# Replacements in an antibody Fv directed at a gamma-butyrobetaine hydroxylase-like domain

The target was a gamma-butyrobetaine hydroxylase-like N-terminal domain-containing protein from Burkholderiales, possibly represented here by a single domain.

Target sequence: MNGLPEAVEVARGALRLRWEDQSTTEWPATRLRAECRCGDCRSLRLAGRAPTGDGAELTGAEPVGRYALQLLFRDGHDRGIYPWDWLRNG

Starting Fv, heavy and light variable domains: VH: EVQLVESGGGLVQPGGSLRLSCAASGFEFIFKTMHWVRQAPGKGLEWVASIFPLFDSTSYADSVKGRFTISADTSKNTAYLQMNSLRAEDTAVYYCARASWGIVGGVWVMGLDYWGQGTLVTVSS VL: DIQMTQSPSSLSASVGDRVTITCRASQSISNRVAWYQQKPGSAPSLLIYSASYRYSGVPSRFSGSRSGTDFTLTISSLQPEDFATYYCQQTVPSSPLTFGQGTKVEIK

Predicted structure:
């Protein structure tokens, strides 16, 4: 289970993580919204209407088991699941 | 509106046990590392234990390893310190504190930005 | 463990004085130092993080600085509410947290 975070900060503009090897990552909320992999966002991409993420802000986050994070956005979008491995390496 | 409220302190004999509670409100508890820090009467601050509730990741000062257990109940937004095999030198006011992170010059830095009022533990015959 | 050697252990000062408190880390810790104020009967409160950044609501008379492994808290013009005990703390991740021994600032 390498790659679990030791700190998580959910801010309006970004998700910030610190990992066990003391490295850090920052994900702008706009990028997280644009790269959402939920079924609806996947369908939009297949139709050539990918979400842009412009103006996106985080309003919360919820763990999914011990493997991923569900992110909640100000626009009400909450179906995106972001594995820790993806957040670390993507 | 962030609040931390400690409870569970009291008088206990050497070798005894106590469980301290730190009830948290006003923030997303699961994502914040929580610390216990103690202060013996007339003395300085000593870190005791930490927990990151998301994964139950814990750490302990050498002086308490094997005797104290930190835990968290995310459904109650509460951290606990189970103190076993208590000794006279464990007599102190016990504070719970929240770690918060900021970014300065691209570097993550930490501070204990909220503290409870403390709960007194007295270990005496 | 990273030790923080704080000095002086106490000092006497008058309102309006410039006060300087130092901590030395036993090894390199970058800017990972926080400073706390504790008044009698109360919990500590955060003053400075990252060696030199004031926490929200902290008056501008408080400042912090770093030179190598030496860290300094300065109160530029001491006020009556500043008579308290001050602690430095190293904040290195994954290290046992350690505090300096404290500096009691007393009224002269």
């Amino acid at each position: 289970m390498n790659g679990l975070p030791e700190a998580v900060e959910v801010a309006r503009g970004a998700l910030r993580l610190r990992w066990e090897d003391q490295s850090t990552t920052e994900w702008p909320a706009t990028r997280l919204r644009a790269e959402c992999r939920c079924g609806d966002c996947r369908s939009l991409r297949l139709a050539g209407r990918a979400p842009t993420g412009d103006g996106a802000e985080l309003t919360g986050a919820e763990p999914v088991g011990r493997y991923a994070l569900q992110l909640l956005f100000r626009d009400g979008h909450d179906r995106g699941i972001y594995p820790w491995d993806w957040l670390r390496n993507g | 509106e962030v609040q931390l409220v400690e409870s569970g302190g009291g008088l206990v004999q050497p070798g005894g046990s106590l469980r301290l509670s730190c009830a948290a409100s006003g923030f997303e508890f699961i994502f914040k590392t929580m610390h216990w820090v103690r202060q013996a009467p007339g003395k300085g601050l000593e870190w005791v234990a930490s927990i990151f509730p998301l994964f139950d990741s814990t750490s302990y000062a050498d002086s308490v390893k094997g005797r104290f257990t930190i835990s968290a109940d995310t459904s109650k937004n509460t951290a606990y310190l189970q103190m076993n095999s208590l000794r006279a030198e464990d007599t102190a006011v016990y504070y719970c504190a929240r770690a918060s992170w900021g970014i300065v010059g691209g570097v993550w830095v930490m501070g204990l930005d909220y503290w409870g009022q403390g709960t007194l533990v007295t270990v005496s015959s | 463990d990273i030790q923080m050697t704080q000095s002086p252990s106490s000092l006497s000062a008058s309102v309006g004085d410039r006060v300087t408190i130092t901590c030395r880390a036993s090894q390199s810790i970058s800017n990972r130092v926080a400073w706390y104020q504790q008044k009698p009967g109360s919990a500590p409160s955060l003053l400075i993080y990252s060696a030199s950044y004031r926490y929200s609501g902290v008056p501008s008379r408080f400042s912090g600085s770093r030179s190598g492994t030496d860290f300094t808290l300065t109160i530029s013009s001491l006020q009556p509410e500043d008579f308290a005990t001050y602690y430095c703390q190293q904040t290195v991740p994954s290290s046992p947290l350690t505090f300096g021994q404290g500096t009691k600032v007393e009224i002269k």

The site combined a largely nonpolar patch (target Leu4, Pro5, Val8, Val10, Ala61, Pro63, Leu69 and Trp84) with a more polar surface around target Glu6, Glu9, Arg16, Arg18, Glu20, Gln22 and Thr24. Heavy CDR-H1 and CDR-H2 covered the patch, while heavy CDR-H3 and light CDR-L3 faced the polar surface.

All structures and all judgments of stronger or weaker binding came from computation, not measurement. Each candidate was compared with the template, the best design up to that point. Antibody residues are labelled heavy or light and numbered sequentially along each chain.

## Candidate 1

Heavy F52W/L54F/I103L with light P93F loosened the predicted hold on the target. In the template, heavy Phe52 lay against target Glu6 and Ala7, heavy Leu54 against Pro63 and Trp84, and light Pro93 against Arg18 and Gln22. Heavy Ile103 made only marginal contact. The variant could not be placed reliably, perhaps because the larger rings crowded the interface, and it was discarded.

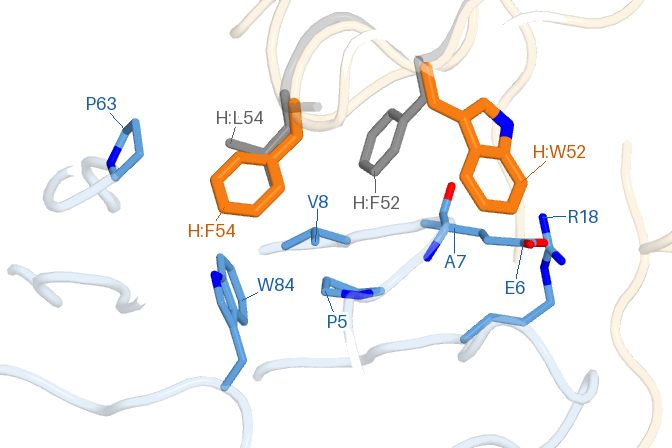
Heavy F52W/L54F overlaid on the template pose near target Glu6, Ala7, Pro63 and Trp84, with old side chains gray, new ones orange and target residues blue. Each close-up shows one of several predicted models, with close polar atoms joined by dashes; the text counts only contacts that most of the models share.

## Candidate 2

With heavy W101N and light S94R, predicted recognition of the target improved greatly. Heavy Trp101 had packed against target Ala7 and Arg18, whereas the smaller Asn kept only Ala7. Light residue 94 exchanged a hydrogen bond to target Glu6 for packing against Glu20, bringing a positive charge to an acidic loop.

Heavy Trp108 gained contact with target Ala7 and a hydrogen bond to Thr24, and heavy Phe55 gained packing on target Arg66, although heavy Phe52 lost Ala7. Removing one bulky ring may have let another settle, but the contributions of the two replacements were not separated. This candidate became the template.

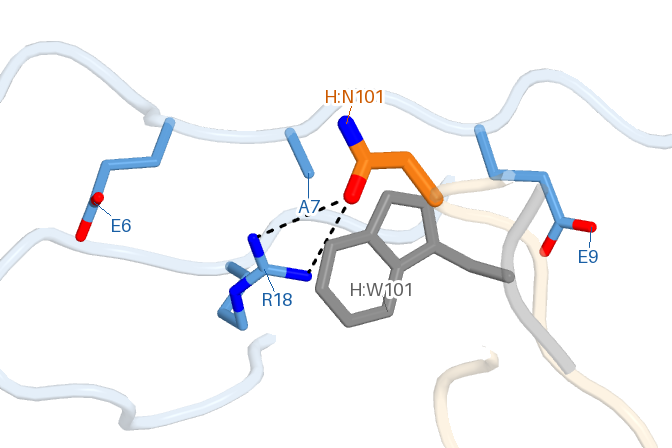
Heavy W101N beside target Glu6, Ala7, Glu9 and Arg18.

## Candidate 3

For heavy F52Y with light R94Y, predicted binding moved sharply downward. The first replacement added a hydroxyl to the ring resting on target Glu6, and the second removed the positive charge beside target Glu20. Either could have been responsible, and no dependable structure emerged to distinguish them. The template was retained.

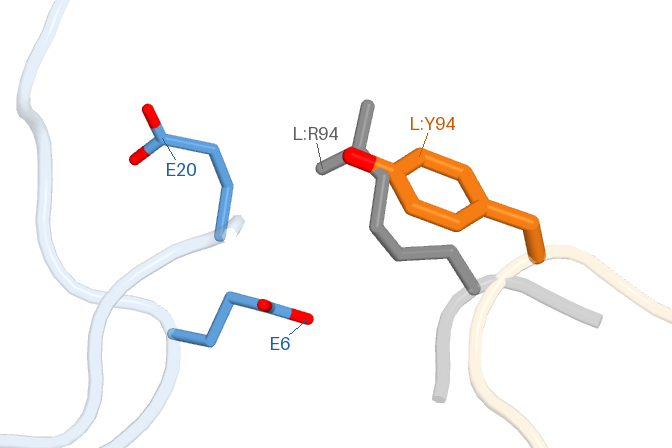
Light R94Y overlaid on the template pose, with target Glu6 and Glu20.

## Candidate 4

Heavy G102R/W108T/M110Q with light P93Q gave a large loss of predicted affinity. In the template, heavy Trp108 spread across target Ala7, Glu9, Arg16, Leu17, Arg18 and Thr24. Heavy Met110 met target Arg18, light Pro93 met Gln22, and heavy Gly102 grazed Glu9. Thr cannot cover the area of an indole ring, which offered a plausible explanation, though the variant's binding mode was unresolved. None of the replacements was kept.

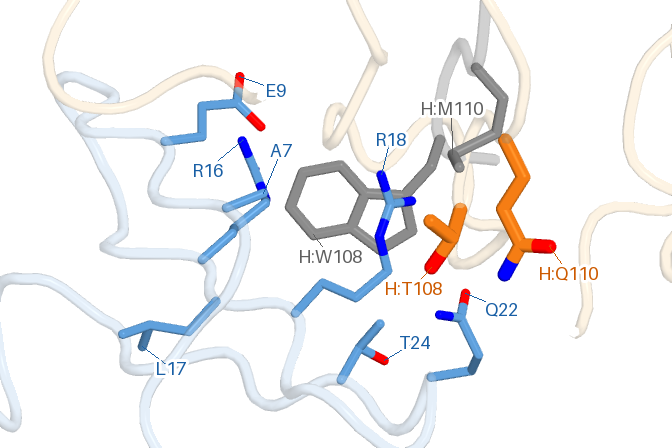
Heavy W108T/M110Q with target Ala7, Glu9, Arg16, Arg18 and Thr24.

## Candidate 5

For the heavy F55M/W108R variant, computed affinity declined steeply. Heavy Phe55 had packed among target Leu4, Pro5, Arg66 and Trp84, with a backbone hydrogen bond to Arg66. Met lacks its flat, rigid ring, and Arg in place of heavy Trp108 would bring positive charge toward target Arg16 and Arg18. The complex could not be modelled with confidence, and the template stood.

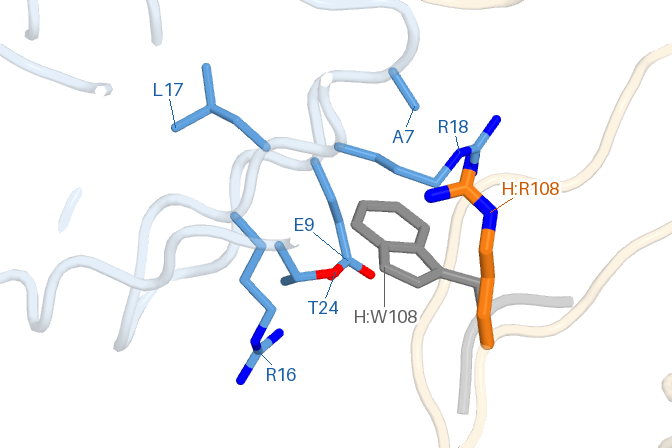
Heavy W108R overlaid on the template pose, with target Glu9, Arg16, Arg18 and Thr24.

## Candidate 6

Heavy I30P/G102P with light R32Y/P93V made the modelled hold much looser. Heavy Ile30 and light Pro93 had rested on target Pro63 and Gln22, respectively, while heavy Gly102 and light Arg32 were peripheral. Proline restricts the backbone and removes its amide hydrogen, so adding two and removing another may have reshaped the loops. No trustworthy pose was available to confirm this, and the candidate was dropped.

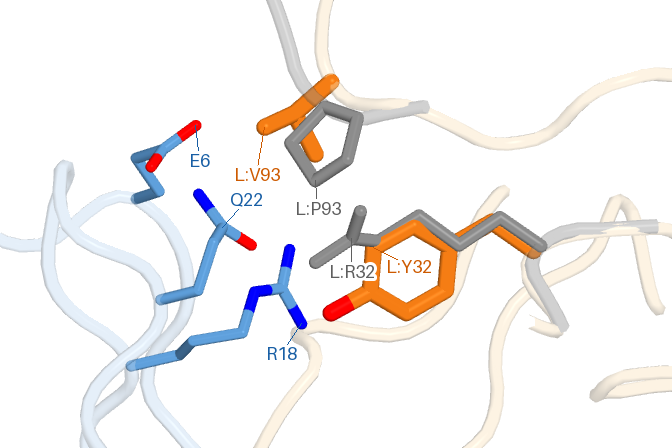
Light R32Y/P93V overlaid on the template pose, with target Glu6, Arg18 and Gln22.

## Candidate 7

When heavy F55E was made alone, predicted recognition deteriorated severely, and the Fv had no well-defined placement. Although target Arg66 offered a possible partner for Glu, the other neighbours of heavy Phe55 were the nonpolar Leu4, Pro5 and Trp84. Losing the ring and desolvating a carboxylate there probably outweighed any charge attraction. Heavy Phe55 was retained.

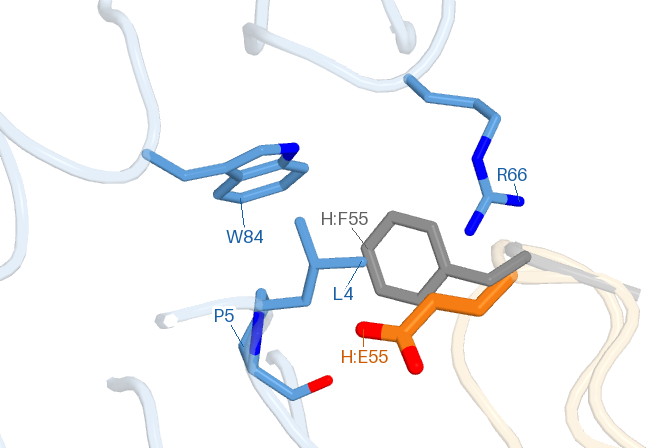
Heavy F55E overlaid on the template pose, with target Leu4, Pro5, Arg66 and Trp84.

## Candidate 8

Heavy F31Y/F55S shifted predicted binding downward. Heavy Phe31 had contacted target Val8, Val10, Ala61 and Leu69. Tyr gave up Val10 but reached Pro63 and hydrogen-bonded to the Ala61 backbone. Heavy Ser55 kept target Leu4 and the backbone hydrogen bond to Arg66, yet lost the packing on Pro5, Arg66 and Trp84. Heavy Leu54 picked up target Pro5. The new contacts apparently did not repay the lost packing, and neither replacement was adopted.

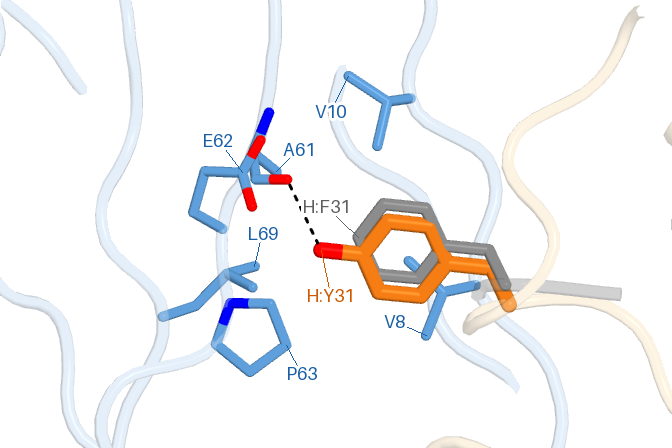
Heavy F31Y with target Val8, Val10, Ala61, Pro63 and Leu69.

## Candidate 9

Heavy F31I/N101Y/G102Y/W108D produced a large predicted affinity loss. It removed the broadly packed rings of heavy Phe31 and Trp108 while adding bulk at heavy positions 101 and 102, near target Ala7 and Glu9. Asp might have paired with a target arginine but could not reproduce the indole surface. With the variant's pose uncertain, the cause could not be assigned. The template was unchanged.

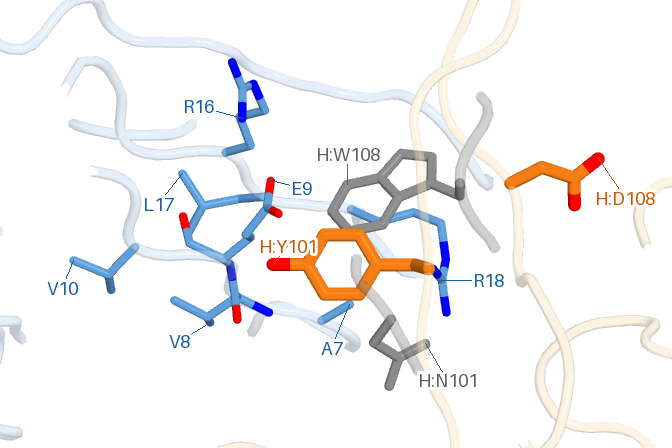
Heavy N101Y/W108D overlaid on the template pose, with target Ala7, Glu9, Arg16 and Arg18.

## Candidate 10

For the heavy E28Q/I103D variant, computed affinity declined. Heavy Glu28 had only brushed target Ala61, whereas Gln packed on Val10. Heavy Ile103 had packed on target Arg16 and made a backbone hydrogen bond to Glu9. Asp kept the packing and formed a salt bridge with Arg16, but lost that hydrogen bond and lay close to the like-charged target Glu26.

Heavy Asn101 also lost target Ala7, and heavy Trp108 lost its hydrogen bond to Thr24. Repulsion and disturbance of CDR-H3 may have outweighed the salt bridge. The pair was set aside.

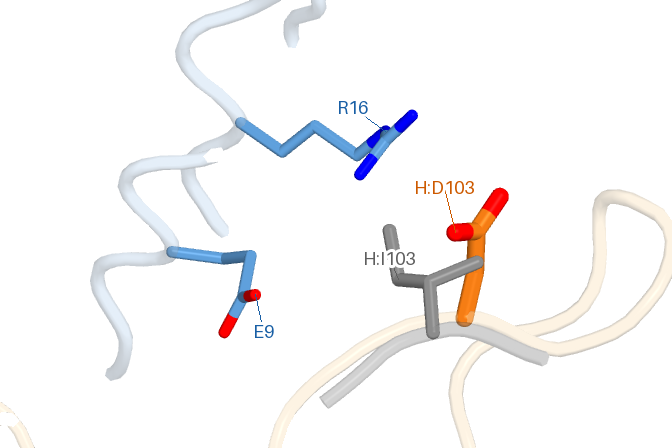
Heavy I103D with target Glu9 and Arg16.

## Candidate 11

Heavy S57T/M110S with light R54L/R94S greatly loosened the predicted hold. The pose shifted, and heavy Ser110 lacked the contact that Met had made with target Arg18. Light Ser94 regained its original hydrogen bond to target Glu6 in place of packing on Glu20. Heavy position 57 and light position 54 had no persistent contact before or after. The result was consistent with useful roles for heavy Met110 and light Arg94, without isolating either, and the template was kept.

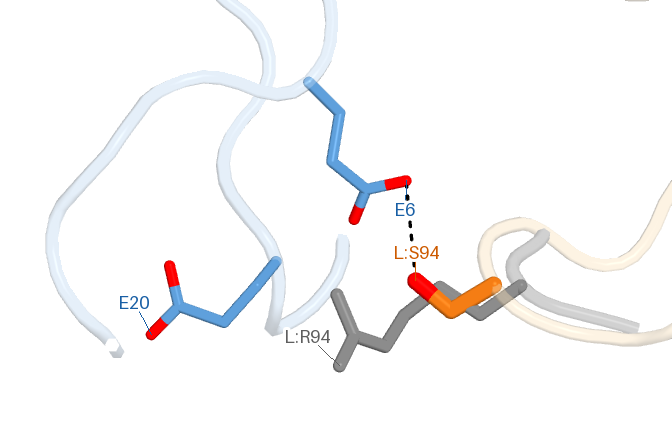
Light R94S with target Glu6 and Glu20.

## Candidate 12

With heavy E28L alone, predicted recognition improved. Where Glu had scarcely reached target Ala61, Leu packed against Val10, probably extending the nonpolar contact made by heavy Phe31 while removing an unhelpful charge. Heavy Gln28 had also reached Val10, but any benefit could have been masked by the accompanying I103D. This candidate became the template.

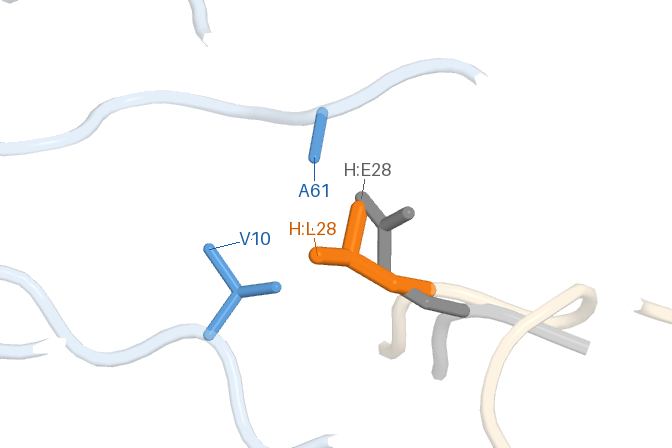
Heavy E28L with target Val10 and Ala61.

## Candidate 13

For heavy I30L/F31Y/F55W with light R94K, predicted binding fell steeply. The heavy replacements altered the side chains lying on target Pro63, Val8 and Trp84. In this template, light Arg94 formed a salt bridge with target Glu6 and a hydrogen bond to the Glu20 backbone, which the shorter Lys might not span. Conservative as each replacement appeared, together they left no credible pose and were rejected.

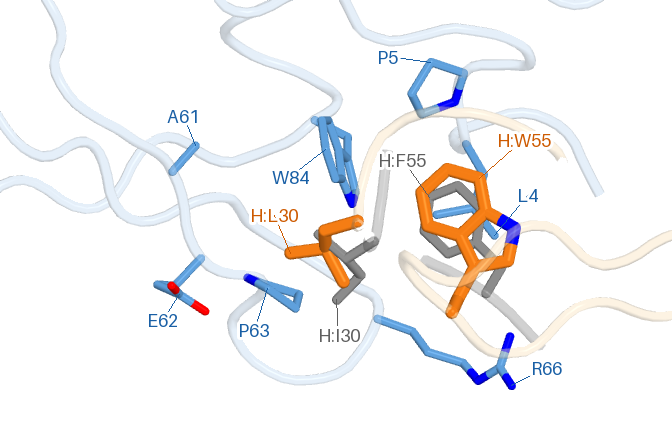
Heavy I30L/F55W with target Leu4, Pro5, Pro63, Arg66 and Trp84.

## Candidate 14

Heavy I30T/P53I/A99E/S100G gave a gain in predicted affinity. Heavy Thr30 packed on target Pro63, as Ile had, and the other positions made no lasting target contact in either design. The contacts therefore did not explain the gain, which may have reflected changes in loop conformation. All four replacements were carried forward.

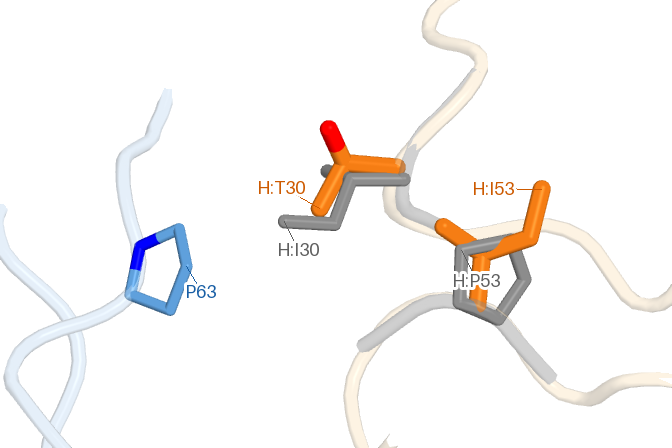
Heavy I30T/P53I with target Pro63.

## Candidate 15

For the heavy F52S/F55Y variant, computed affinity declined sharply. Heavy Ser52 lost the contact with target Glu6. Heavy Tyr55 kept Leu4, Pro5 and the backbone hydrogen bond to Arg66, and added hydrogen bonds to the Leu4 and Pro5 backbone, but no longer packed on Arg66 or Trp84.

Heavy Phe31 traded target Val10 for Pro63, heavy Leu54 lost Trp84, and light Pro93 lost Gln22. As in candidate 8, added hydrogen bonds apparently failed to offset lost packing. The template was retained.

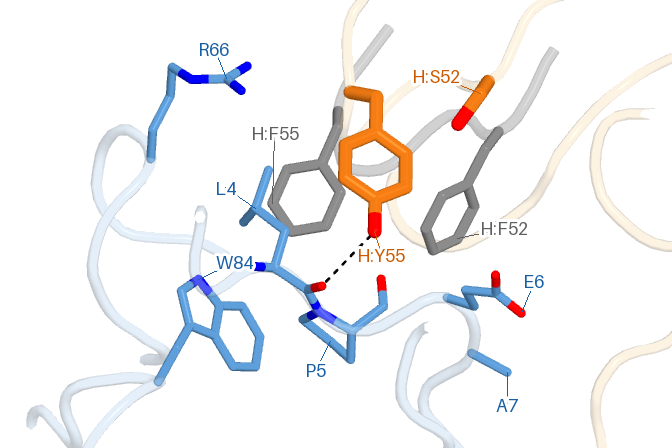
Heavy F52S/F55Y with target Leu4, Pro5, Glu6, Arg66 and Trp84.

## Final design

Candidate 14 was the best overall, carrying heavy E28L/I30T/P53I/A99E/S100G/W101N and light S94R. Its interface was modelled with confidence, and its predicted binding was far better than that of the starting Fv.

Final sequences: VH: EVQLVESGGGLVQPGGSLRLSCAASGFLFTFKTMHWVRQAPGKGLEWVASIFILFDSTSYADSVKGRFTISADTSKNTAYLQMNSLRAEDTAVYYCAREGNGIVGGVWVMGLDYWGQGTLVTVSS VL: DIQMTQSPSSLSASVGDRVTITCRASQSISNRVAWYQQKPGSAPSLLIYSASYRYSGVPSRFSGSRSGTDFTLTISSLQPEDFATYYCQQTVPRSPLTFGQGTKVEIK

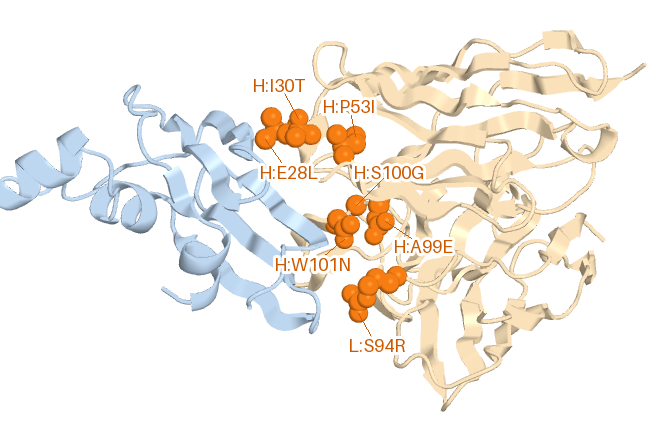
The final complex, with the target pale blue, the Fv pale orange and side chains differing from the start shown as orange spheres.

## What the predictions favored

On the nonpolar patch, the predictions favored close hydrophobic packing: heavy Phe55 against target Leu4, Pro5, Arg66 and Trp84, heavy Phe31 among Val8, Val10, Ala61 and Leu69, and heavy Leu28 on Val10. Heavy Leu54 and Thr30 covered target Pro63. Only heavy positions 28 and 55 were tested singly, so the other preferences were less certain.

On the polar surface, they favored the broad ring of heavy Trp108 across the strands, flanked by uncharged heavy Ile103 and Met110. The smaller heavy Asn101 hydrogen-bonded to target Arg18 in the final model. Heavy Phe52 rested on target Glu6, and the long, cationic light Arg94 linked Glu6 to the Glu20 backbone.

The predictions argued most directly against a carboxylate at heavy position 55. Every candidate that replaced heavy Phe31, Phe52, Phe55, Gly102 or Trp108, or light Pro93 or Arg94, also fared worse, and new hydrogen bonds or a salt bridge did not rescue those that gave up existing packing.